# Mutating a minibinder against a Mycoplasmopsis pulmonis stress response protein

The target was the Asp23/Gls24 family envelope stress response protein from Mycoplasmopsis pulmonis.

Target sequence: MAFILGKIKNKLGENSMENLKLDIINNLKNIIGFCSLTNIDLSEAFAKKVNENKWNELILIETNEKQVSIKFALIVMDSIRLDFIMKSIKASIKNILSSYSLTIKTLDIYVRGVSCDKK

Starting binder sequence: SETITIVVVLDDEEAVKRIARQVLENPDNFADDGYTKVTVELPNGSYKFVVIGKGLEYDLETLERLL

Folding the sequences together gives this model.
């Protein structure tokens, strides 16, 4: 029994990182006021629409033991209070990380754009 | 231990001002956990301010210029 559990945990290494990115993306899409991920490159003046099939490239994740550093940029709805959006994102990411037995070392969220109407 | 940073970098000055007012009116809504800070700046880097959780710290001169 115990040896089987050990092997299962070891198989979650690098593939667990990609699963973590996908879980974050899928949960972000359900957050009220979330519109899109976008490019983190702050040297560009405008946030640009990025095809969803490339969103896994827009989340930067680094792990060290049981801690994780996460960075991404997003576009939000102008009509939703930003504090509500950020509170929802923080709660979602902490819940996801808990399922991986991880805690936040850093979480950097760049708000790079607003969308006035998503109807 | 943990640090959460919200960086608002918009090319829309009126949107930046609306967000800065939200932060000024209710800074604890963003940062009551003691670990979250908010930085607000224009894309050209002309201003920014920081709100840090419990025991809040502001660059009040920058905030007043925004509003």

All structures and binding effects described here were computed predictions, not experimental findings.

## V7I

The binder's V7, on its first strand, made backbone hydrogen bonds with target I109 and V111 and rested against Y110. In silico, the V7I mutant's affinity was on par with the baseline, the starting design.

Isoleucine kept those contacts and reached target D108, while binder V8 lost touch with target V111. Backbone pairing probably mattered more here than an extra methyl group. The mutation was not kept.

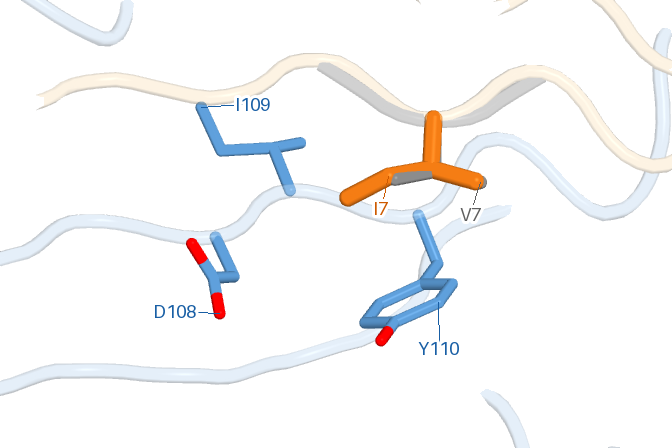
V7I beside target D108, I109 and Y110, with the old side chain in gray, the new one in orange and target residues in blue. Throughout, dashed lines are the polar contacts of just the one model drawn; only those that persist from model to model count as bonds in the text.

## D11M

D11 sat in the loop just past the binder's first strand, against target F46. The prediction for D11M suggested unchanged binding.

Methionine touched target A45 instead. Trading one contact for its neighbor apparently brought no net benefit, and D11 stayed.

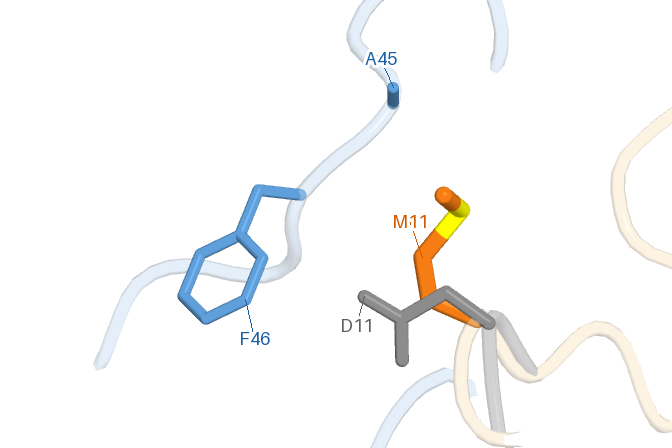
D11M with target A45 and F46.

## L10W

At the end of the binder's first strand, L10 lay against target V111, R112, G113 and V114. The computed call for L10W was that binding was sharply down.

The mutant could not be placed reliably on the target, so its contacts were unknown. Tryptophan's double ring may have been too bulky for this spot. Leucine was retained.

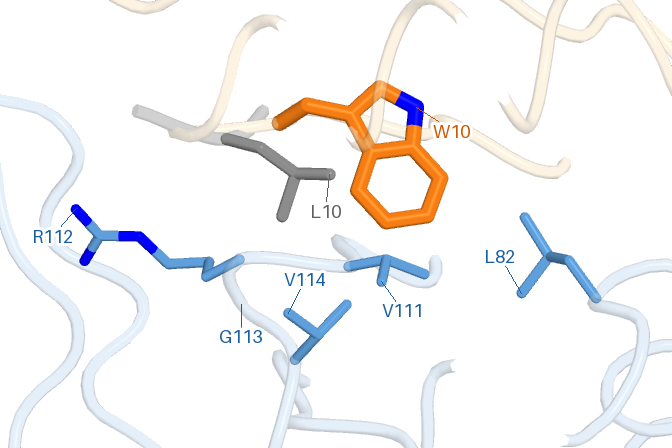
L10W with target L82, V111, R112, G113 and V114.

## E2Q+F30V

Near the binder's N-terminus, E2 formed a salt bridge with target K94 and touched I104. F30, in the binder's second helix, leaned on target L82 and D83 and had a backbone hydrogen bond to K90. The binder bearing E2Q+F30V was predicted to engage the target less tightly than the baseline did.

Q2 kept the I104 contact without the salt bridge, and V30 kept only the backbone bond. Nearby polar contacts rearranged: binder D33 and T36 let go of target K90, while binder E25 paired with target R81. Losing either the charge or the large hydrophobic ring could have been responsible. Neither mutation was kept.

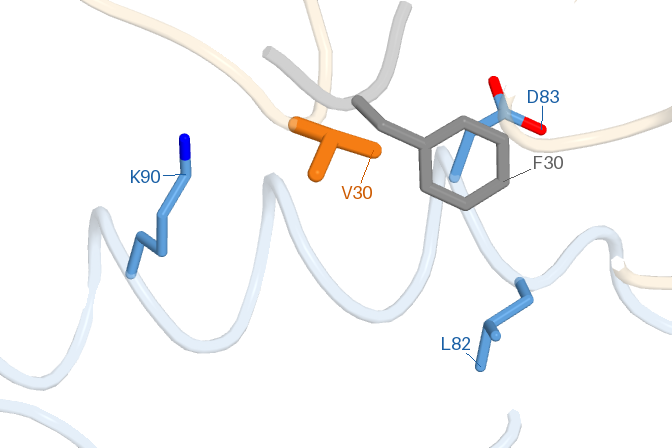
F30V with target L82, D83 and K90.

## V8T

V8, on the binder's first strand, made a hydrophobic contact with target V111. With V8T, the modelled binder held the target far less firmly.

No dependable bound structure emerged. Threonine has nearly the shape of valine but swaps a methyl for a hydroxyl, so the likely cost was burying a polar group in nonpolar surroundings. Valine stayed.

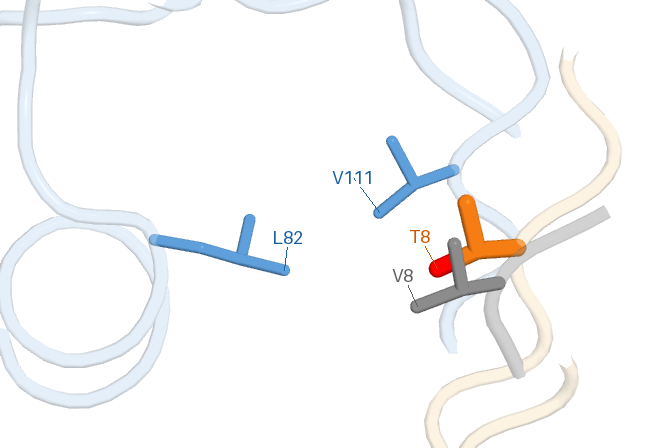
V8T with target L82 and V111.

## R18Q+N29Q

R18, in the binder's first helix, formed a salt bridge with target D78. N29, in its second helix, touched and hydrogen-bonded to target D83. In silico, the affinity of R18Q+N29Q declined relative to the baseline.

Q18 had no lasting contact with the target, and Q29 touched D83 without the hydrogen bond. Among other shifts, binder F30 came away from target L82. Each mutation removed a polar interaction, so either might have contributed, and both were dropped.

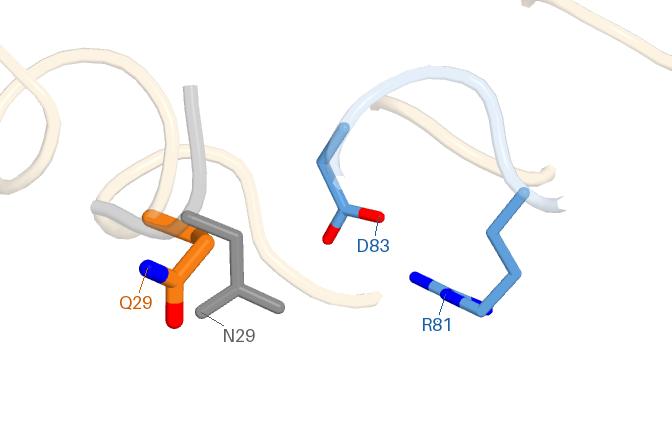
N29Q with target R81 and D83.

## D12Y+R18A

Binder D12 was a loop residue with no consistent target contact, whereas R18 paired with target D78. The prediction for D12Y+R18A suggested much poorer binding.

The complex was too uncertain to read contacts from. Alanine could not have kept the salt bridge, which was a plausible cause, but harm from the bulky tyrosine could not be excluded. The baseline was unchanged.

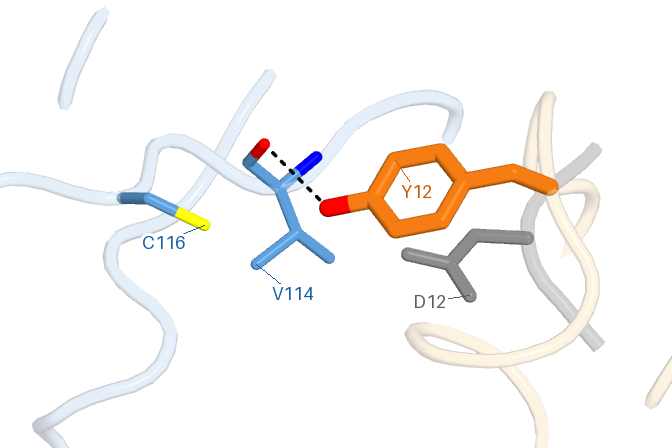
D12Y with target V114 and C116.

## V7I+D11P

Binder V7 paired with the backbone of target I109 and V111 and touched Y110, while binder D11 met target F46. The computed call for V7I+D11P was that binding was flat.

I7 again added target D108, and P11 preserved the F46 contact. Position 11 had now accepted both flexible methionine and rigid proline, suggesting that its charge mattered little. The pair was not carried forward.

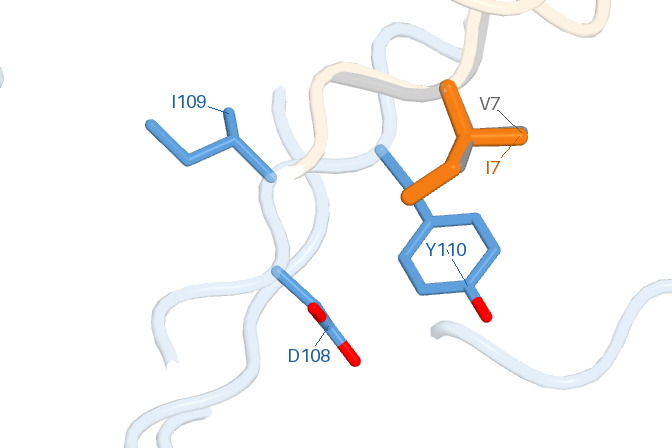
V7I with target D108, I109 and Y110.

## I4W

I4, early in the binder's first strand, nestled against K90 on a target helix and L107 on a target strand. The binder bearing I4W was expected to engage the target less tightly than the baseline did.

Tryptophan kept both partners and reached target K94 and I104 too. However, binder F30 and T36 lost their hydrogen bonds to target K90, and binder L10 slipped off target V111. The large ring may have won its extra contacts by disturbing the fit elsewhere. I4 stayed.

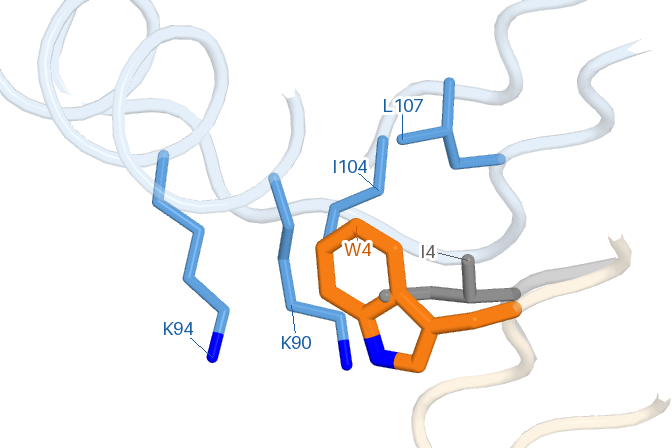
I4W with target K90, K94, I104 and L107.

## F30H

Binder F30 lay against target L82 and D83, with a backbone hydrogen bond to K90. With F30H, the modelled binder held the target much less firmly.

Histidine made no stable contact with the target. Its smaller, more polar ring was probably a poor match for the hydrophobic surface around L82, so being aromatic did not seem sufficient. The mutation was discarded.

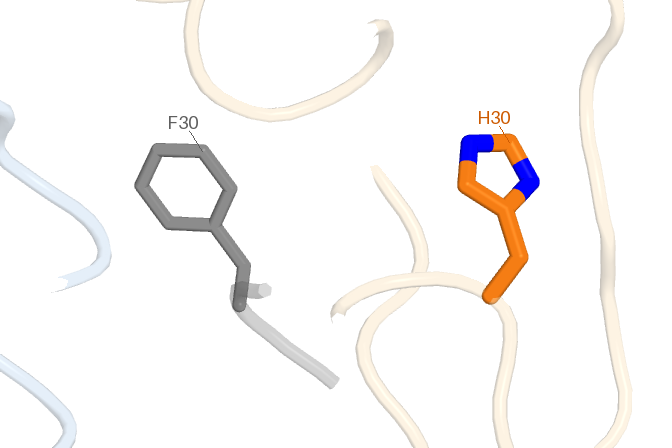
F30H, with the old binder laid onto the new pose and no target residue near enough to draw.

## V9I+Y35F

On the binder's first strand, V9 touched target L42 and paired with the backbone of V111. Y35 sat in a binder loop without a regular partner on the target. In silico, the affinity of V9I+Y35F improved over the baseline.

I9 kept valine's contacts and added target F46. F35 settled against M86, K87 and K90 on the target helix. Nearby, binder F30 gained target M86, and binder D33 traded its salt bridge with target K90 for a backbone hydrogen bond and a contact with K87.

Removing tyrosine's hydroxyl may have let the ring lie against the methionine and the hydrocarbon stems of the lysines, though the credit could not be divided between the two mutations. This mutant became the baseline.

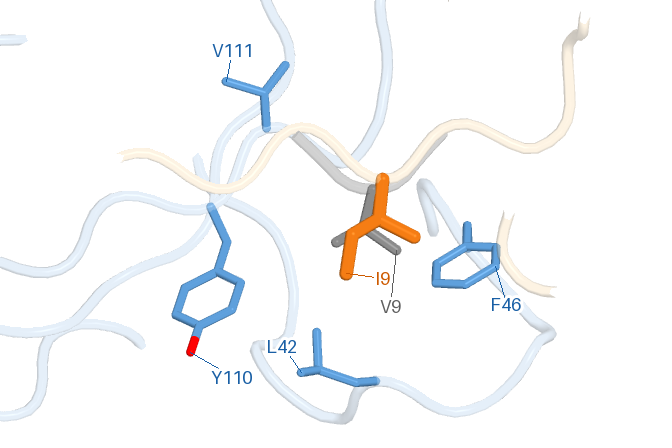
V9I with target L42, F46, Y110 and V111.

## F30K

In the new baseline, binder F30 touched target L82, D83 and M86. The prediction for F30K suggested far poorer binding.

Lysine found no lasting partner, not even the acidic D83, and binder D33 and F35 both lost contact with target K90. As with histidine, the likely problem was a polar side chain where the target offered leucine and methionine. F30 was retained.

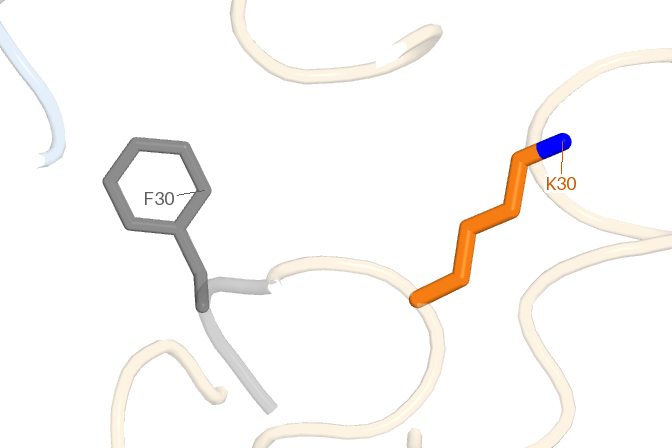
F30K, with the old binder overlaid on the new pose and no target residue within drawing range.

## I4R+F30N

Binder I4 rested on target K90 and L107, and binder F30 covered target L82, D83 and M86. The computed call for I4R+F30N was that binding was steeply down.

No trustworthy arrangement of the complex was found. Both mutations made a hydrophobic contact polar, and arginine would also have brought positive charge near the target's lysines. Either could have done the damage, and neither was kept.

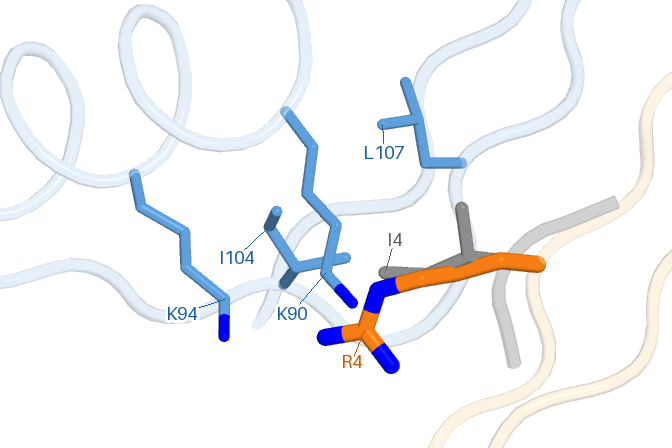
I4R with target K90, K94, I104 and L107.

## F35L

The binder's F35 lay across target M86, K87 and K90. The binder bearing F35L was predicted to engage the target less tightly than the baseline did.

Leucine held none of these contacts. Binder F30 also lost target M86, and binder D33 lost target K87 and K90. Hydrophobicity alone seemed insufficient at position 35, where the reach and flat face of a phenyl ring probably helped seat the whole region. F35 stayed.

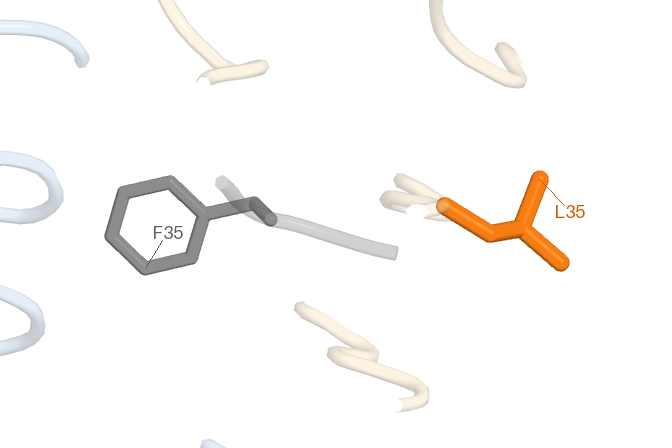
F35L, with the old binder superimposed on the new pose and no target residue close enough to show.

## L10F

In the current baseline, binder L10 touched target R112, G113 and V114. With L10F, the modelled binder held the target more firmly.

Phenylalanine kept these contacts and also met target V111. Leucine had reached V111 in the starting design, so that contact alone was a weak explanation. More likely, a single ring filled the space better than leucine without the excess bulk of tryptophan. L10F joined V9I and Y35F in the baseline.

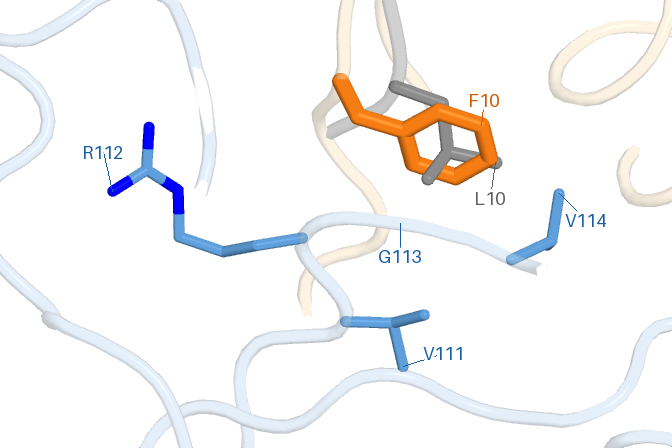
L10F with target V111, R112, G113 and V114.

## R18V

R18 still linked the binder's first helix to target D78 through a salt bridge. In silico, the R18V mutant's affinity fell far below the baseline.

Valine made no persistent target contact, and binder Q22, a turn along the helix, stopped leaning on target R81. Binder I4 and T5 also lost target I104 and D108, respectively. This mutant isolated position 18 and pointed to the salt bridge as important, although valine's low preference for helices may have added to the cost. Arginine was retained.

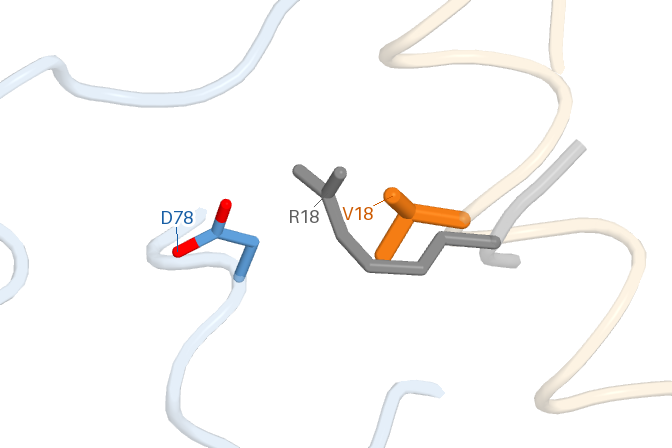
R18V with target D78.

## T5S+I9V

Binder T5 paired with the backbone of target L107 and I109 and hydrogen-bonded to D108. Binder I9 touched target L42 and paired with V111. The prediction for T5S+I9V suggested poorer binding.

Both new residues kept the same partners, so the contacts did not explain the decline. Each mutation removed a methyl group, perhaps loosening the packing, and serine favors strands less than threonine does. The baseline stood.

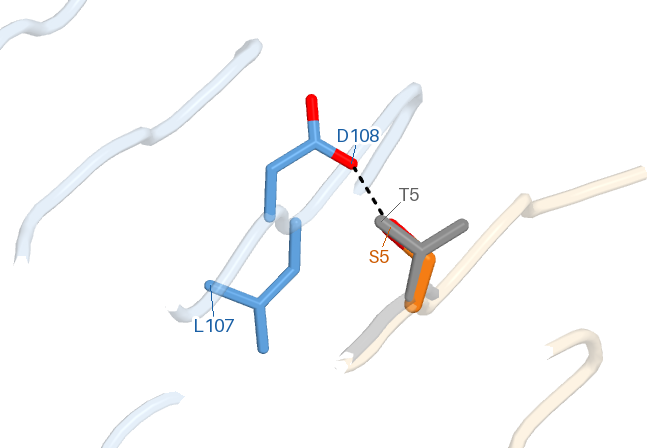
T5S with target L107 and D108.

## V7I+F10L

Binder V7 bonded to the backbone of target I109 and V111 and touched Y110, while binder F10 lay along target V111 through V114. The computed call for V7I+F10L was that binding was down.

Both positions kept their partners, though binder T5 lost its hydrogen bond to target D108. Since V7I had been neutral earlier and F10L undid a gain, loss of the ring was the likelier cause. Neither mutation was adopted.

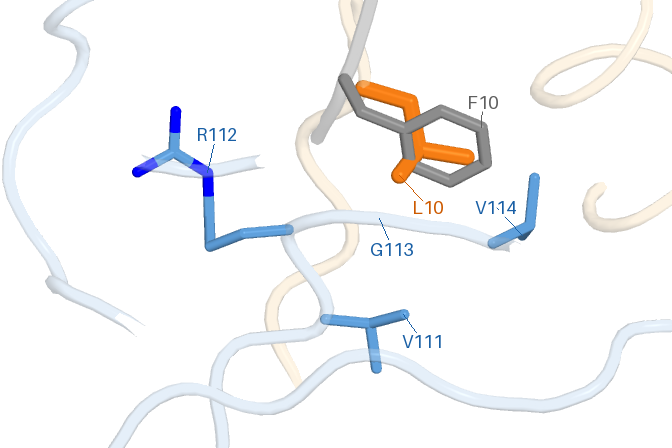
F10L with target V111, R112, G113 and V114.

## T3I+F10L

At the start of the binder's first strand, T3 made backbone hydrogen bonds with target K105 and L107. At the other end, F10 covered target V111 through V114. The binder bearing T3I+F10L was expected to engage the target less tightly than the baseline did.

Those contacts survived, but binder I4 lost target I104 and binder T5 lost its bond to target D108. The result again fit a preference for phenylalanine at position 10, while the effect of T3I itself remained unknown. The pair was dropped.

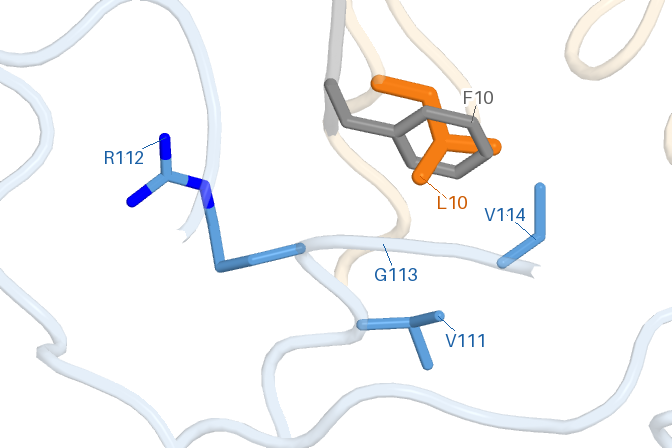
F10L beside target V111 through V114.

## The final design and what the target wants

The best design carried V9I+L10F+Y35F. It was predicted to bind far better than the starting design, and its interface was modelled with confidence.

Final binder sequence: SETITIVVIFDDEEAVKRIARQVLENPDNFADDGFTKVTVELPNGSYKFVVIGKGLEYDLETLERLL

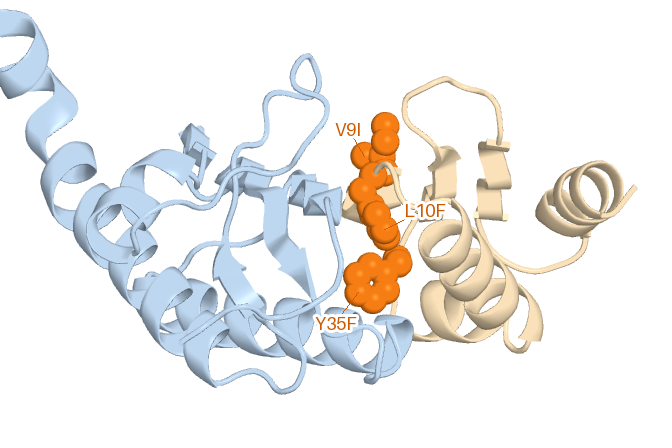
The whole final complex, with the target in pale blue, the binder in pale orange and side chains that differ from the start as orange spheres.

The predictions favored a binder strand that paired with the target from K105 to V111, through backbone hydrogen bonds at binder positions 3, 5, 7 and 9. The best design had threonine, valine or isoleucine at each, all good strand formers. The side chains in between needed to be hydrophobic and suitably sized: isoleucine over tryptophan at 4, valine over threonine at 8, and phenylalanine over both leucine and tryptophan at 10.

Away from the strand, they favored phenylalanine at binder positions 30 and 35, against the target helix around L82, M86 and K90, and arginine at binder position 18 to pair with target D78. Binder positions 7 and 11 tolerated the mutations tried but gained nothing from them.

The changes to avoid, by these predictions, were polar side chains at binder positions 8 and 30, tryptophan at 4 and 10, leucine in place of the ring at 35, and removal of the arginine at 18.